Nanobody recognition of signal peptidase I

The target is signal peptidase I from [Leptolyngbya] sp. PCC 7376, possibly one domain of it: MVQISGDSMYPTYRDGTRVLVNLDAYLQKTPESKDVVLALHPFKIGVYIIKRVSHVTDDGRYFVVGDNSFSSSDSRGFGPLRLEKILGRVIETRSHE

The starting nanobody, numbered sequentially along its chain: QVQLVESGGGLVQAGGSLRLSCAASGSTFSLYTPGWYRQAPGKERELVAAITSDDYTYYADSVKGRFTISRDNAKNTVYLQMNSLKPEDTAVYYCNFFNYSRVRGRLRDENYWGKGTPVTVSS

Computed backbone of the complex, before any changes:
Amino acid sequence: MVQISGDSMYPTYRDGTRVLVNLDAYLQKTPESKDVVLALHPFKIGVYIIKRVSHVTDDGRYFVVGDNSFSSSDSRGFGPLRLEKILGRVIETRSHE
Amino acid sequence: QVQLVESGGGLVQAGGSLRLSCAASGSTFSLYTPGWYRQAPGKERELVAAITSDDYTYYADSVKGRFTISRDNAKNTVYLQMNSLKPEDTAVYYCNFFNYSRVRGRLRDENYWGKGTPVTVSS
Repeated sequence: MVQISGDSMYPTYRDGTRVLVNLDAYLQKTPESKDVVLALHPFKIGVYIIKRVSHVTDDGRYFVVGDNSFSSSDSRGFGPLRLEKILGRVIETRSHE
Repeated sequence: QVQLVESGGGLVQAGGSLRLSCAASGSTFSLYTPGWYRQAPGKERELVAAITSDDYTYYADSVKGRFTISRDNAKNTVYLQMNSLKPEDTAVYYCNFFNYSRVRGRLRDENYWGKGTPVTVSS
């Protein structure tokens, strides 16, 4: 169980939302476009981020972006992530319409 | 085991420049993220600049436009070019190589620090 902090995934996940993370999702599969992932920040030691995979780069890395186009620090600034920075896939346990 | 050796620190007048170097031995892994931290007396250590293996960079707001980080993967060396130095840049500068990652379900936390190189900027 992981709690969302900040607005970078708004409106998909708002600040304070609790989500489940499948930490085994990528042991035998690689992340795909549109997956929401729990990952390690590439520059800030010990900092976790939750972002959406936008695409896989030609050299096999994962360009991640927040769903909130106005408020996200993501691969547009820090570059695509290597697989070992991606800890798991966020699982949506329910949604409201 | 990784050993980090910093060089290039010293005393410089405000407005001057210094180039710091940090050479790593005992490892050839380009997957580490090299970075420079600094700590002034009585203050917390802060991240100044960092660079990924594909040259994406981070800079603290206080140094943007004045400092440039670069790396030479063949030499396992990272550089910090410090221009337009201010007295507020006075600190001990530490080289850091870290690899915080998850492989086969296990969290890997490798974090190596140099001894630090003092930089003093006089007015």

Every structure here is computed, and every outcome rests on a prediction about the interface rather than a measured affinity.

Trial 1. Following the nanobody edits Thr52 to Leu in CDR2 and Tyr100 to Ile in CDR3, predicted affinity for the target decreases relative to the starting design. The edits remove hydroxyl groups in favor of aliphatic side chains. Neither version can be placed reliably on the target, so no contact accounts for the decline. The starting sequence remains the working design.

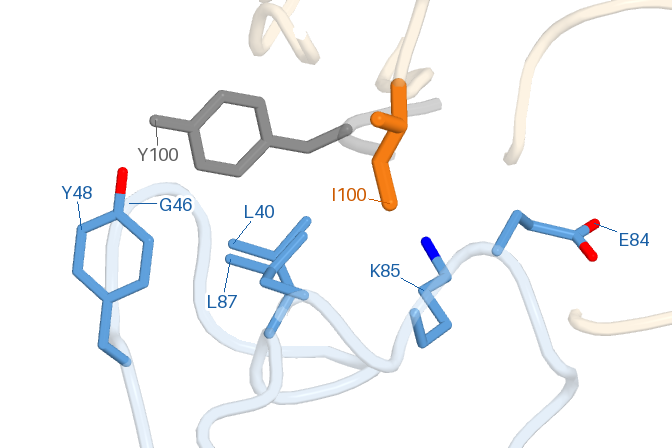
Tyr100 to Ile with target Leu40, Tyr48 and Lys85; in close-ups the old side chain is gray, the new one orange and the target's residues blue. Each close-up shows one of several predicted models, with close polar atoms joined by dashes; only those that persist from model to model count as bonds in the text.

Trial 2. The modeled complex suggests that Thr52 to Pro with Tyr56 to Phe, both in CDR2, loosens binding compared with the working design. Proline restricts the backbone, and phenylalanine keeps the ring of tyrosine without its hydroxyl. With the binding geometry still uncertain, the cost cannot be traced to either. Both are dropped.

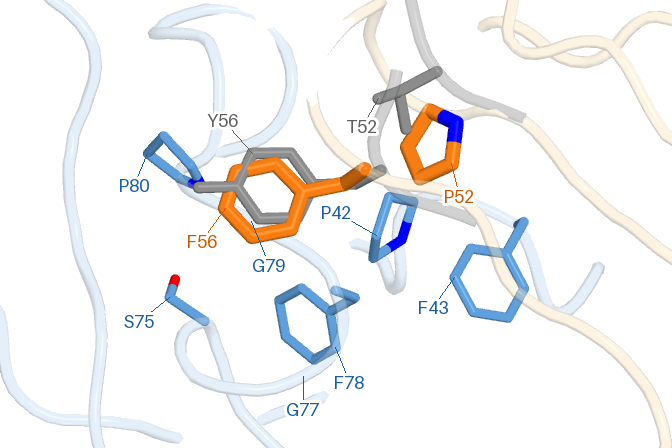
Tyr56 to Phe and Thr52 to Pro with target Phe43, Phe78 and Pro80.

Trial 3. The predicted consequence of Tyr56 to Ser and Thr57 to Tyr is weakened binding. Together the edits shift an aromatic ring one position along CDR2, but there are no dependable contacts before or after to explain the result. The working design is unchanged.

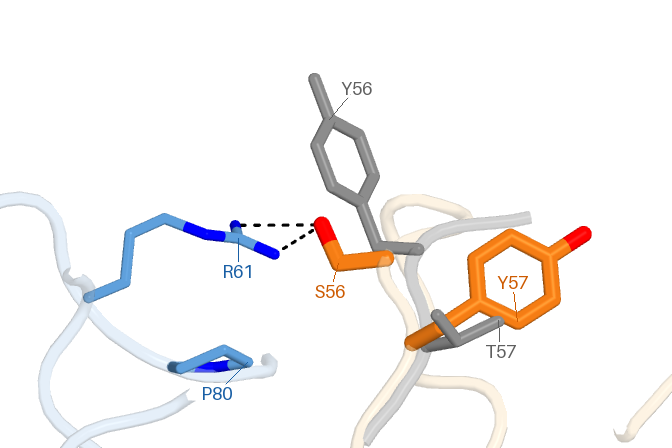
Tyr56 to Ser and Thr57 to Tyr with target Arg61 and Pro80, the old binder laid onto the new pose.

Trial 4. In the variant combining Thr33 to Ile in CDR1 with Thr52 to Asn in CDR2, predicted recognition of the target is about the same. One site becomes more hydrophobic and the other more polar. A tie between two poorly defined complexes says little about either site, and the edits are not kept.

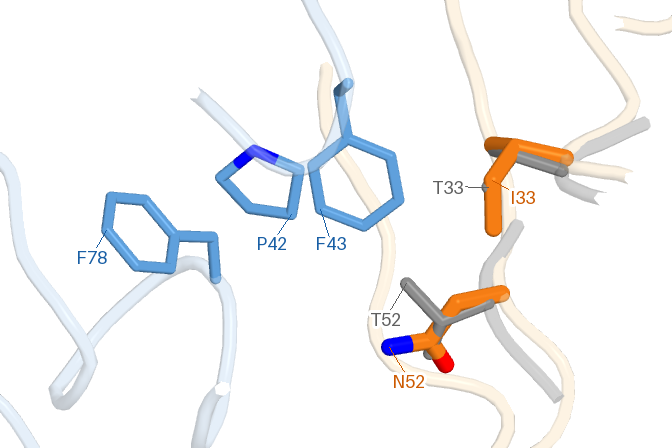
Thr33 to Ile and Thr52 to Asn with target Pro42, Phe43 and Phe78.

Trial 5. After Asn96 to Leu and Asn99 to Ser in CDR3, predicted affinity falls below that of the working design. Two amides give way to a hydrocarbon and a short alcohol. The nanobody still has no settled position on the target, so the cause is unknown and both asparagines stay.

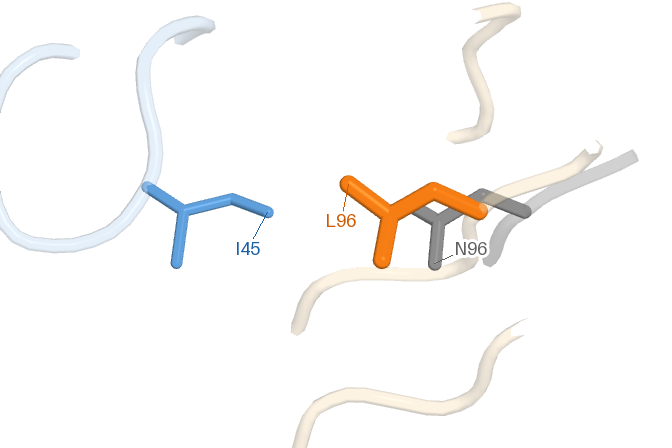
Asn96 to Leu with target Ile45.

Trial 6. Modeling suggests that Leu31 to Lys in CDR1 with Tyr58 to Phe in CDR2 leaves binding essentially unchanged. The pair adds a positive charge and removes a hydroxyl, but the way the proteins meet remains unresolved. Neither edit is carried forward.

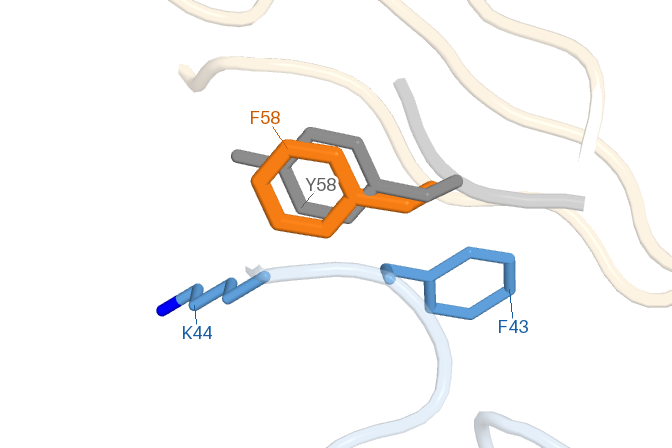
Tyr58 to Phe with target Phe43 and Lys44.

Trial 7. For Leu31 to Arg in CDR1 and Ser53 to Asp in CDR2, the computed consequence is strengthened binding. A credible binding geometry now emerges, in which Asp53 forms salt bridges with target Arg61, on a strand, and Arg82, in a loop. Arg31 has no lasting partner on the target. A carboxylate meeting this positive patch is the likelier source of the gain, although the edits are not tested apart. Both enter the working design.

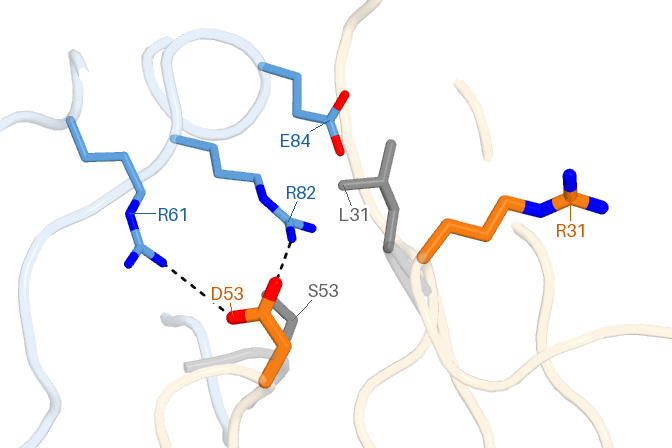
Ser53 to Asp and Leu31 to Arg with target Arg61, Arg82 and Glu84.

Trial 8. With Tyr58 to Met in CDR2 and Asn99 to Arg in CDR3, predicted recognition is far poorer. In the working design, Tyr58 lies against target Phe43 and Lys44, while Asn99 only grazes target Glu84 and Lys85. The variant loses its defined position altogether. Flexible methionine may be a poor substitute for a flat ring on the Phe43 loop, and arginine may be repelled by Lys85. Both are rejected.

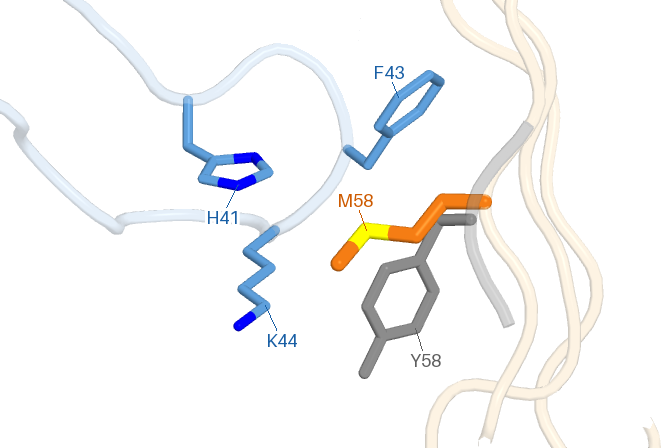
Tyr58 to Met with target His41, Phe43 and Lys44.

Trial 9. Following Tyr58 to Leu in CDR2 and Val103 to Tyr in CDR3, predicted affinity decreases sharply. Tyr58 again gives up its place beside target Phe43 and Lys44, and a bulky ring replaces the valine that rests on target Glu84. No reliable complex remains. Two large losses on removing the ring at 58 suggest that it matters, but each comes with a CDR3 edit that could be responsible. The working design stands.

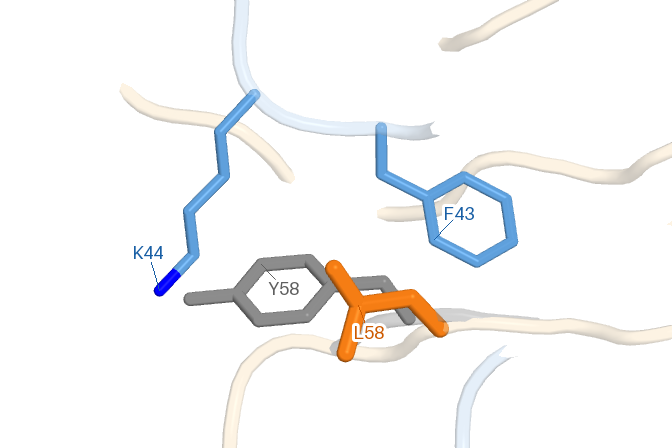
Tyr58 to Leu with target Phe43 and Lys44.

Trial 10. The modeled complex suggests that Thr52 to Ser in CDR2 with Ser101 to Tyr in CDR3 tightens binding. Ser52 keeps threonine's contact with target Phe43, and Tyr101 keeps serine's contact with target Glu84. Elsewhere, nanobody Thr33 comes to rest on Phe43 and Asn99 gains a hydrogen bond to target Lys85, while Tyr100 loses one to target Tyr48. A smaller residue at 52 may let Phe43 seat better, and a ring at 101 may cover more of Glu84, but their shares cannot be separated. Both are adopted.

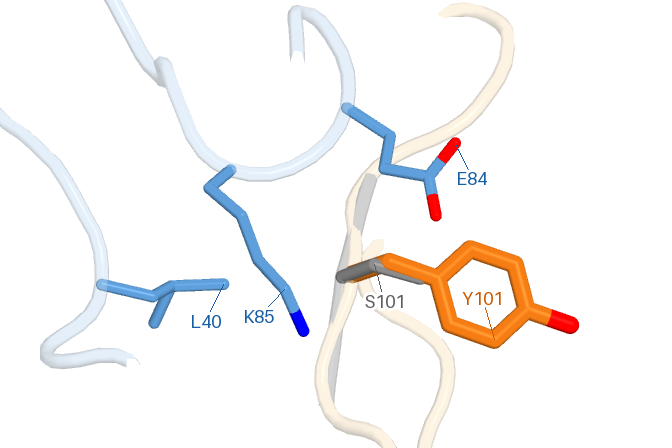
Ser101 to Tyr with target Leu40, Glu84 and Lys85.

Trial 11. The expected consequence of Asn96 to Thr and Leu107 to Ile in CDR3 is weakened binding. Position 96 brushes target Ile45 either way, while 107 trades target Leu40 for Leu87. Nanobody Tyr37 gains contact with Ile45 and a hydrogen bond to its backbone, and nanobody Leu47 meets target Phe43. Losing the contact with Leu40 may outweigh these additions, but the contacts give no clear explanation. The edits are discarded.

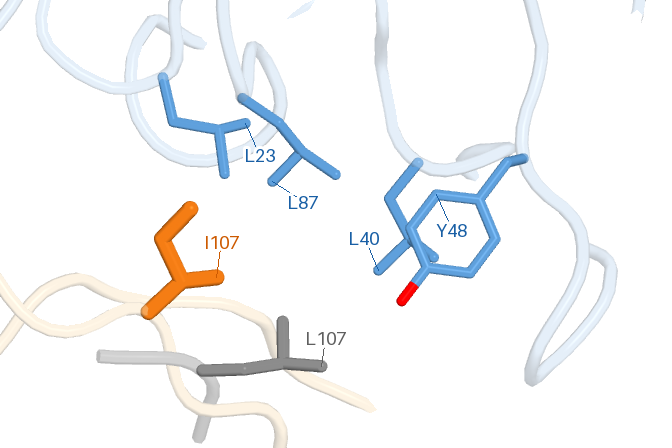
Leu107 to Ile with target Leu23, Leu40, Tyr48 and Leu87.

Trial 12. In the variant with Ser52 to Leu and Tyr56 to Met in CDR2, modeled recognition is much poorer. Beforehand, Ser52 sits against target Phe43 and Tyr56 spreads over target Phe78, Gly79 and Pro80. Afterward the complex is no longer well defined. Glycine and proline offer a surface well suited to an aromatic face, which methionine lacks, and leucine may crowd Phe43. The working design keeps Ser52 and Tyr56.

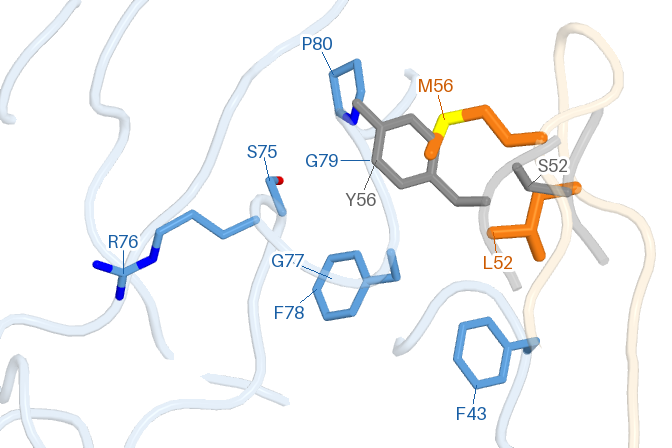
Tyr56 to Met and Ser52 to Leu with target Phe43, Phe78, Gly79 and Pro80.

Trial 13. After Ile51 to Phe and Tyr56 to Val in CDR2, computed affinity drops steeply. Ile51 has only marginal contact with target Phe43, whereas Tyr56 covers target Phe78 to Pro80, and the variant cannot be positioned with confidence. Valine is probably too short to span that surface, although phenylalanine at 51 could also distort the loop. Neither is retained.

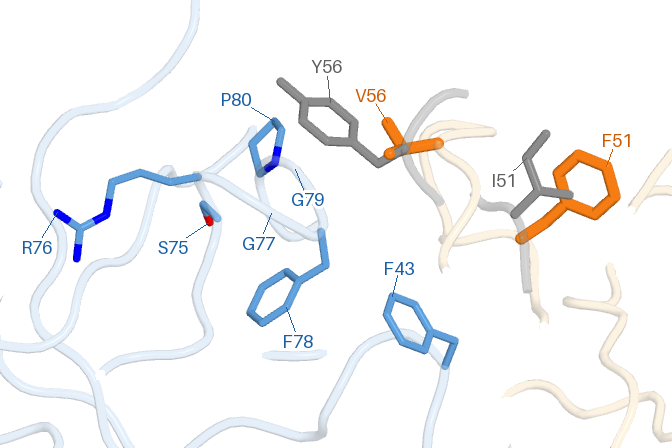
Tyr56 to Val and Ile51 to Phe with target Phe43, Phe78, Gly79 and Pro80.

Trial 14. Modeling suggests that Tyr101 to Thr with Asn111 to Gly, both in CDR3, loosens binding. Tyr101 leans on target Glu84 and Asn111 skims target Ile45 in the working design, but the variant's placement is uncertain. Losing the ring may cost some contact, yet a small serine at 101 supported a defined complex earlier, so added flexibility from glycine may also contribute. Both edits are set aside.

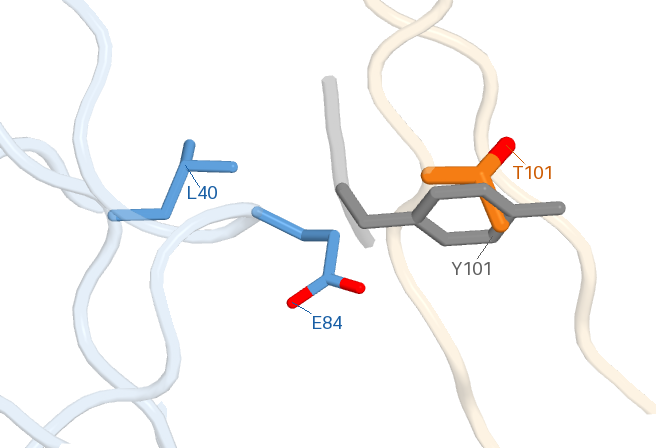
Tyr101 to Thr with target Leu40 and Glu84.

Trial 15. For Asn96 to Val and Phe98 to Leu in CDR3, the predicted consequence is weakened binding. Phe98 touches both target Phe43 and Ile45, whereas Leu98 reaches only Ile45. Val96 loses asparagine's faint contact with Ile45, and nanobody Asn99 loses its hydrogen bond to target Lys85. Nanobody Tyr37 newly meets Ile45, and Leu47 meets target Phe43 and Lys44, apparently without making up the difference. The larger aromatic side chain at 98 seems better able to bridge the two hydrophobic residues, though the edit at 96 may share the blame. The working design is unchanged.

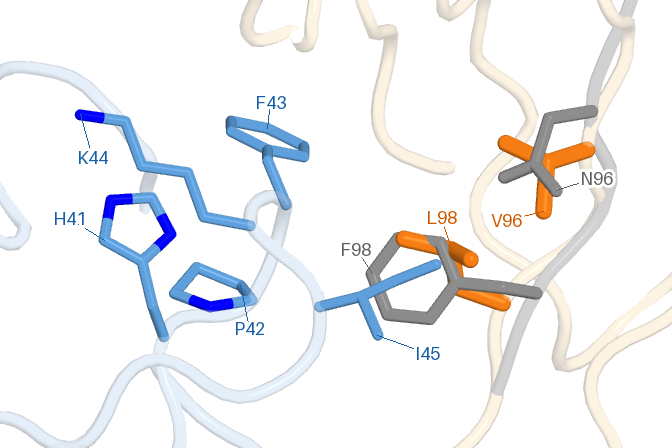
Phe98 to Leu and Asn96 to Val with target Phe43, Lys44 and Ile45.

Trial 16. With Ser52 to Met and Tyr56 to Ile in CDR2, predicted recognition is far poorer. The arrangement that holds Ser52 against target Phe43 and Tyr56 against target Phe78 to Pro80 gives way to an undetermined one. As in trial 12, position 52 grows while 56 loses its ring, so hydrophobic character alone seems insufficient at this pair of sites. The variant is rejected.

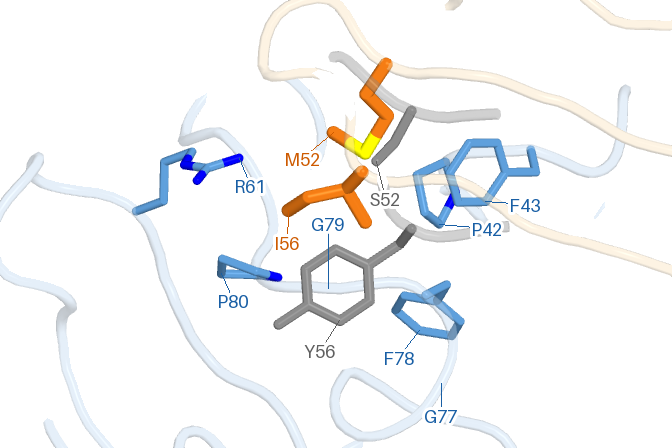
Tyr56 to Ile and Ser52 to Met with target Phe43, Phe78, Gly79 and Pro80.

Trial 17. Following Tyr100 to Thr alone in CDR3, predicted affinity increases over the working design. Threonine keeps both the contact with target Leu40 and the backbone hydrogen bond to target Lys85, giving up only tyrosine's contact with target Gly46. The gain belongs to this edit, although no new contact explains it. A compact side chain may simply fit more easily here. Isoleucine at this site accompanied a decline in trial 1, but alongside another edit and in an ill-defined complex. Thr100 is carried forward.

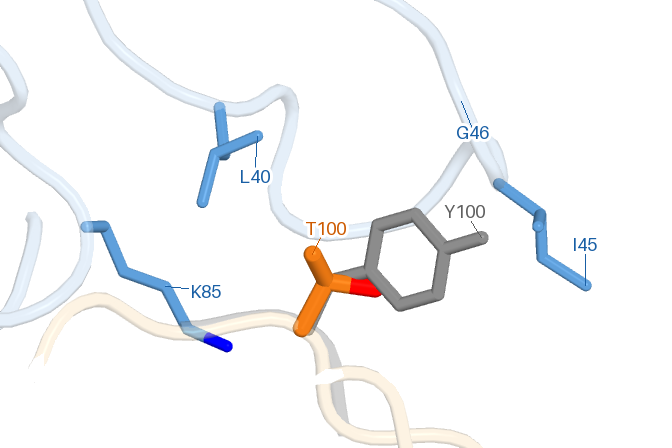
Tyr100 to Thr with target Leu40, Gly46 and Lys85.

Trial 18. The modeled complex suggests that Ser52 to Phe with Tyr56 to Pro in CDR2 greatly loosens binding. Ser52 adjoins target Phe43 and Tyr56 overlies target Phe78 to Pro80 in the working design, while the variant finds no convincing placement. A ring at 52 may be too large for the space, and proline at 56 both removes the aromatic face and constrains the backbone. Neither edit is kept.

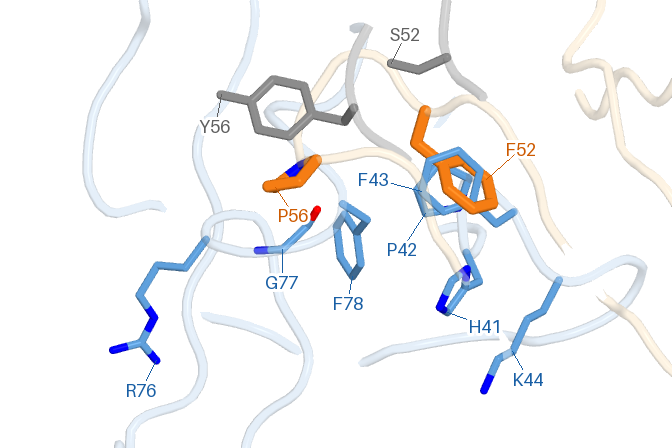
Tyr56 to Pro and Ser52 to Phe with target Phe43, Gly77 and Phe78, the variant laid onto the earlier design's pose.

Trial 19. The computed consequence of Asp54 to Glu in CDR2 and Arg108 to Tyr in CDR3 is strengthened binding. Glu54 preserves aspartate's salt bridge with target Arg61, and its longer chain also lies against Arg61 and target Pro80, though it brings a like charge near target Asp59. Nanobody Thr33 gains a hydrogen bond to the backbone of target Pro42. Position 108 has no persistent target contact in either form, so the extra reach of glutamate is the more plausible cause, without being isolated. Both edits join the working design.

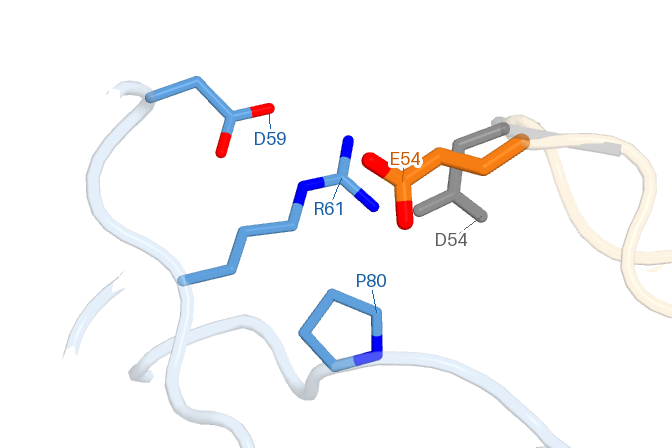
Asp54 to Glu with target Asp59, Arg61 and Pro80.

This working design is the best overall. It carries Leu31 to Arg, Thr52 to Ser, Ser53 to Asp, Asp54 to Glu, Tyr100 to Thr, Ser101 to Tyr and Arg108 to Tyr. It is predicted to bind far better than the starting nanobody, with moderate confidence in the modeled interface.

The final sequence: QVQLVESGGGLVQAGGSLRLSCAASGSTFSRYTPGWYRQAPGKERELVAAISDEDYTYYADSVKGRFTISRDNAKNTVYLQMNSLKPEDTAVYYCNFFNTYRVRGRLYDENYWGKGTPVTVSS

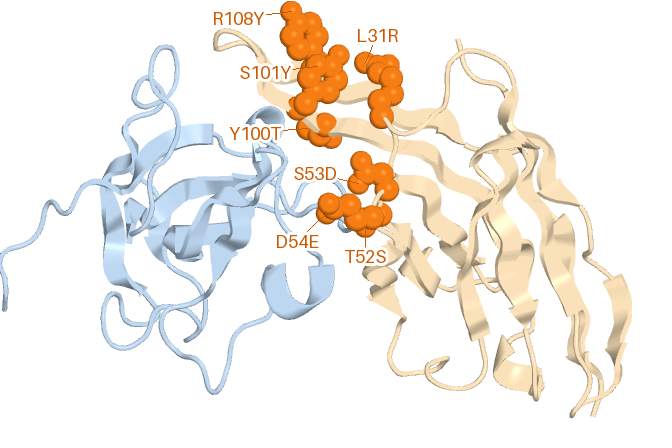
The whole final complex, with the target pale blue, the binder pale orange and the side chains that differ from the start as orange spheres.

The predictions favor a binder that surrounds target Phe43 with a mixture of small and aromatic side chains. Nanobody Thr33, Ala50 and Ser52 supply the small ones, with Thr33 also hydrogen bonding to the target backbone at Pro42. Tyr58 and Phe98 supply the rings, extending the contact to target Lys44 and Ile45 respectively. Beside this cluster, the models favor Tyr56 across target Phe78 to Pro80, and acidic residues at 53 and 54 facing the target's positive patch, Asp53 toward Arg61 and Arg82 and Glu54 toward Arg61.

In CDR3, the predictions favor Asn99 and a compact Thr100 hydrogen bonding to target Lys85, the latter through the backbone while it also touches target Leu40. Tyr101 and Val103 rest on target Glu84. Nanobody Arg102, never edited, lies against target Leu23 and Leu87, hydrogen bonds to their backbones and pairs its own backbone with that of Glu84.

The predictions disfavor enlarging position 52, removing the rings at 56, 58 or 98, and placing arginine at 99 or tyrosine at 103. Each of these cautions comes from paired edits, so it is an inference about the individual site. Extra contacts through nanobody Tyr37 and Leu47 are no assurance of better predicted binding, and the only edit tested alone, Tyr100 to Thr, improves the prediction with a smaller side chain.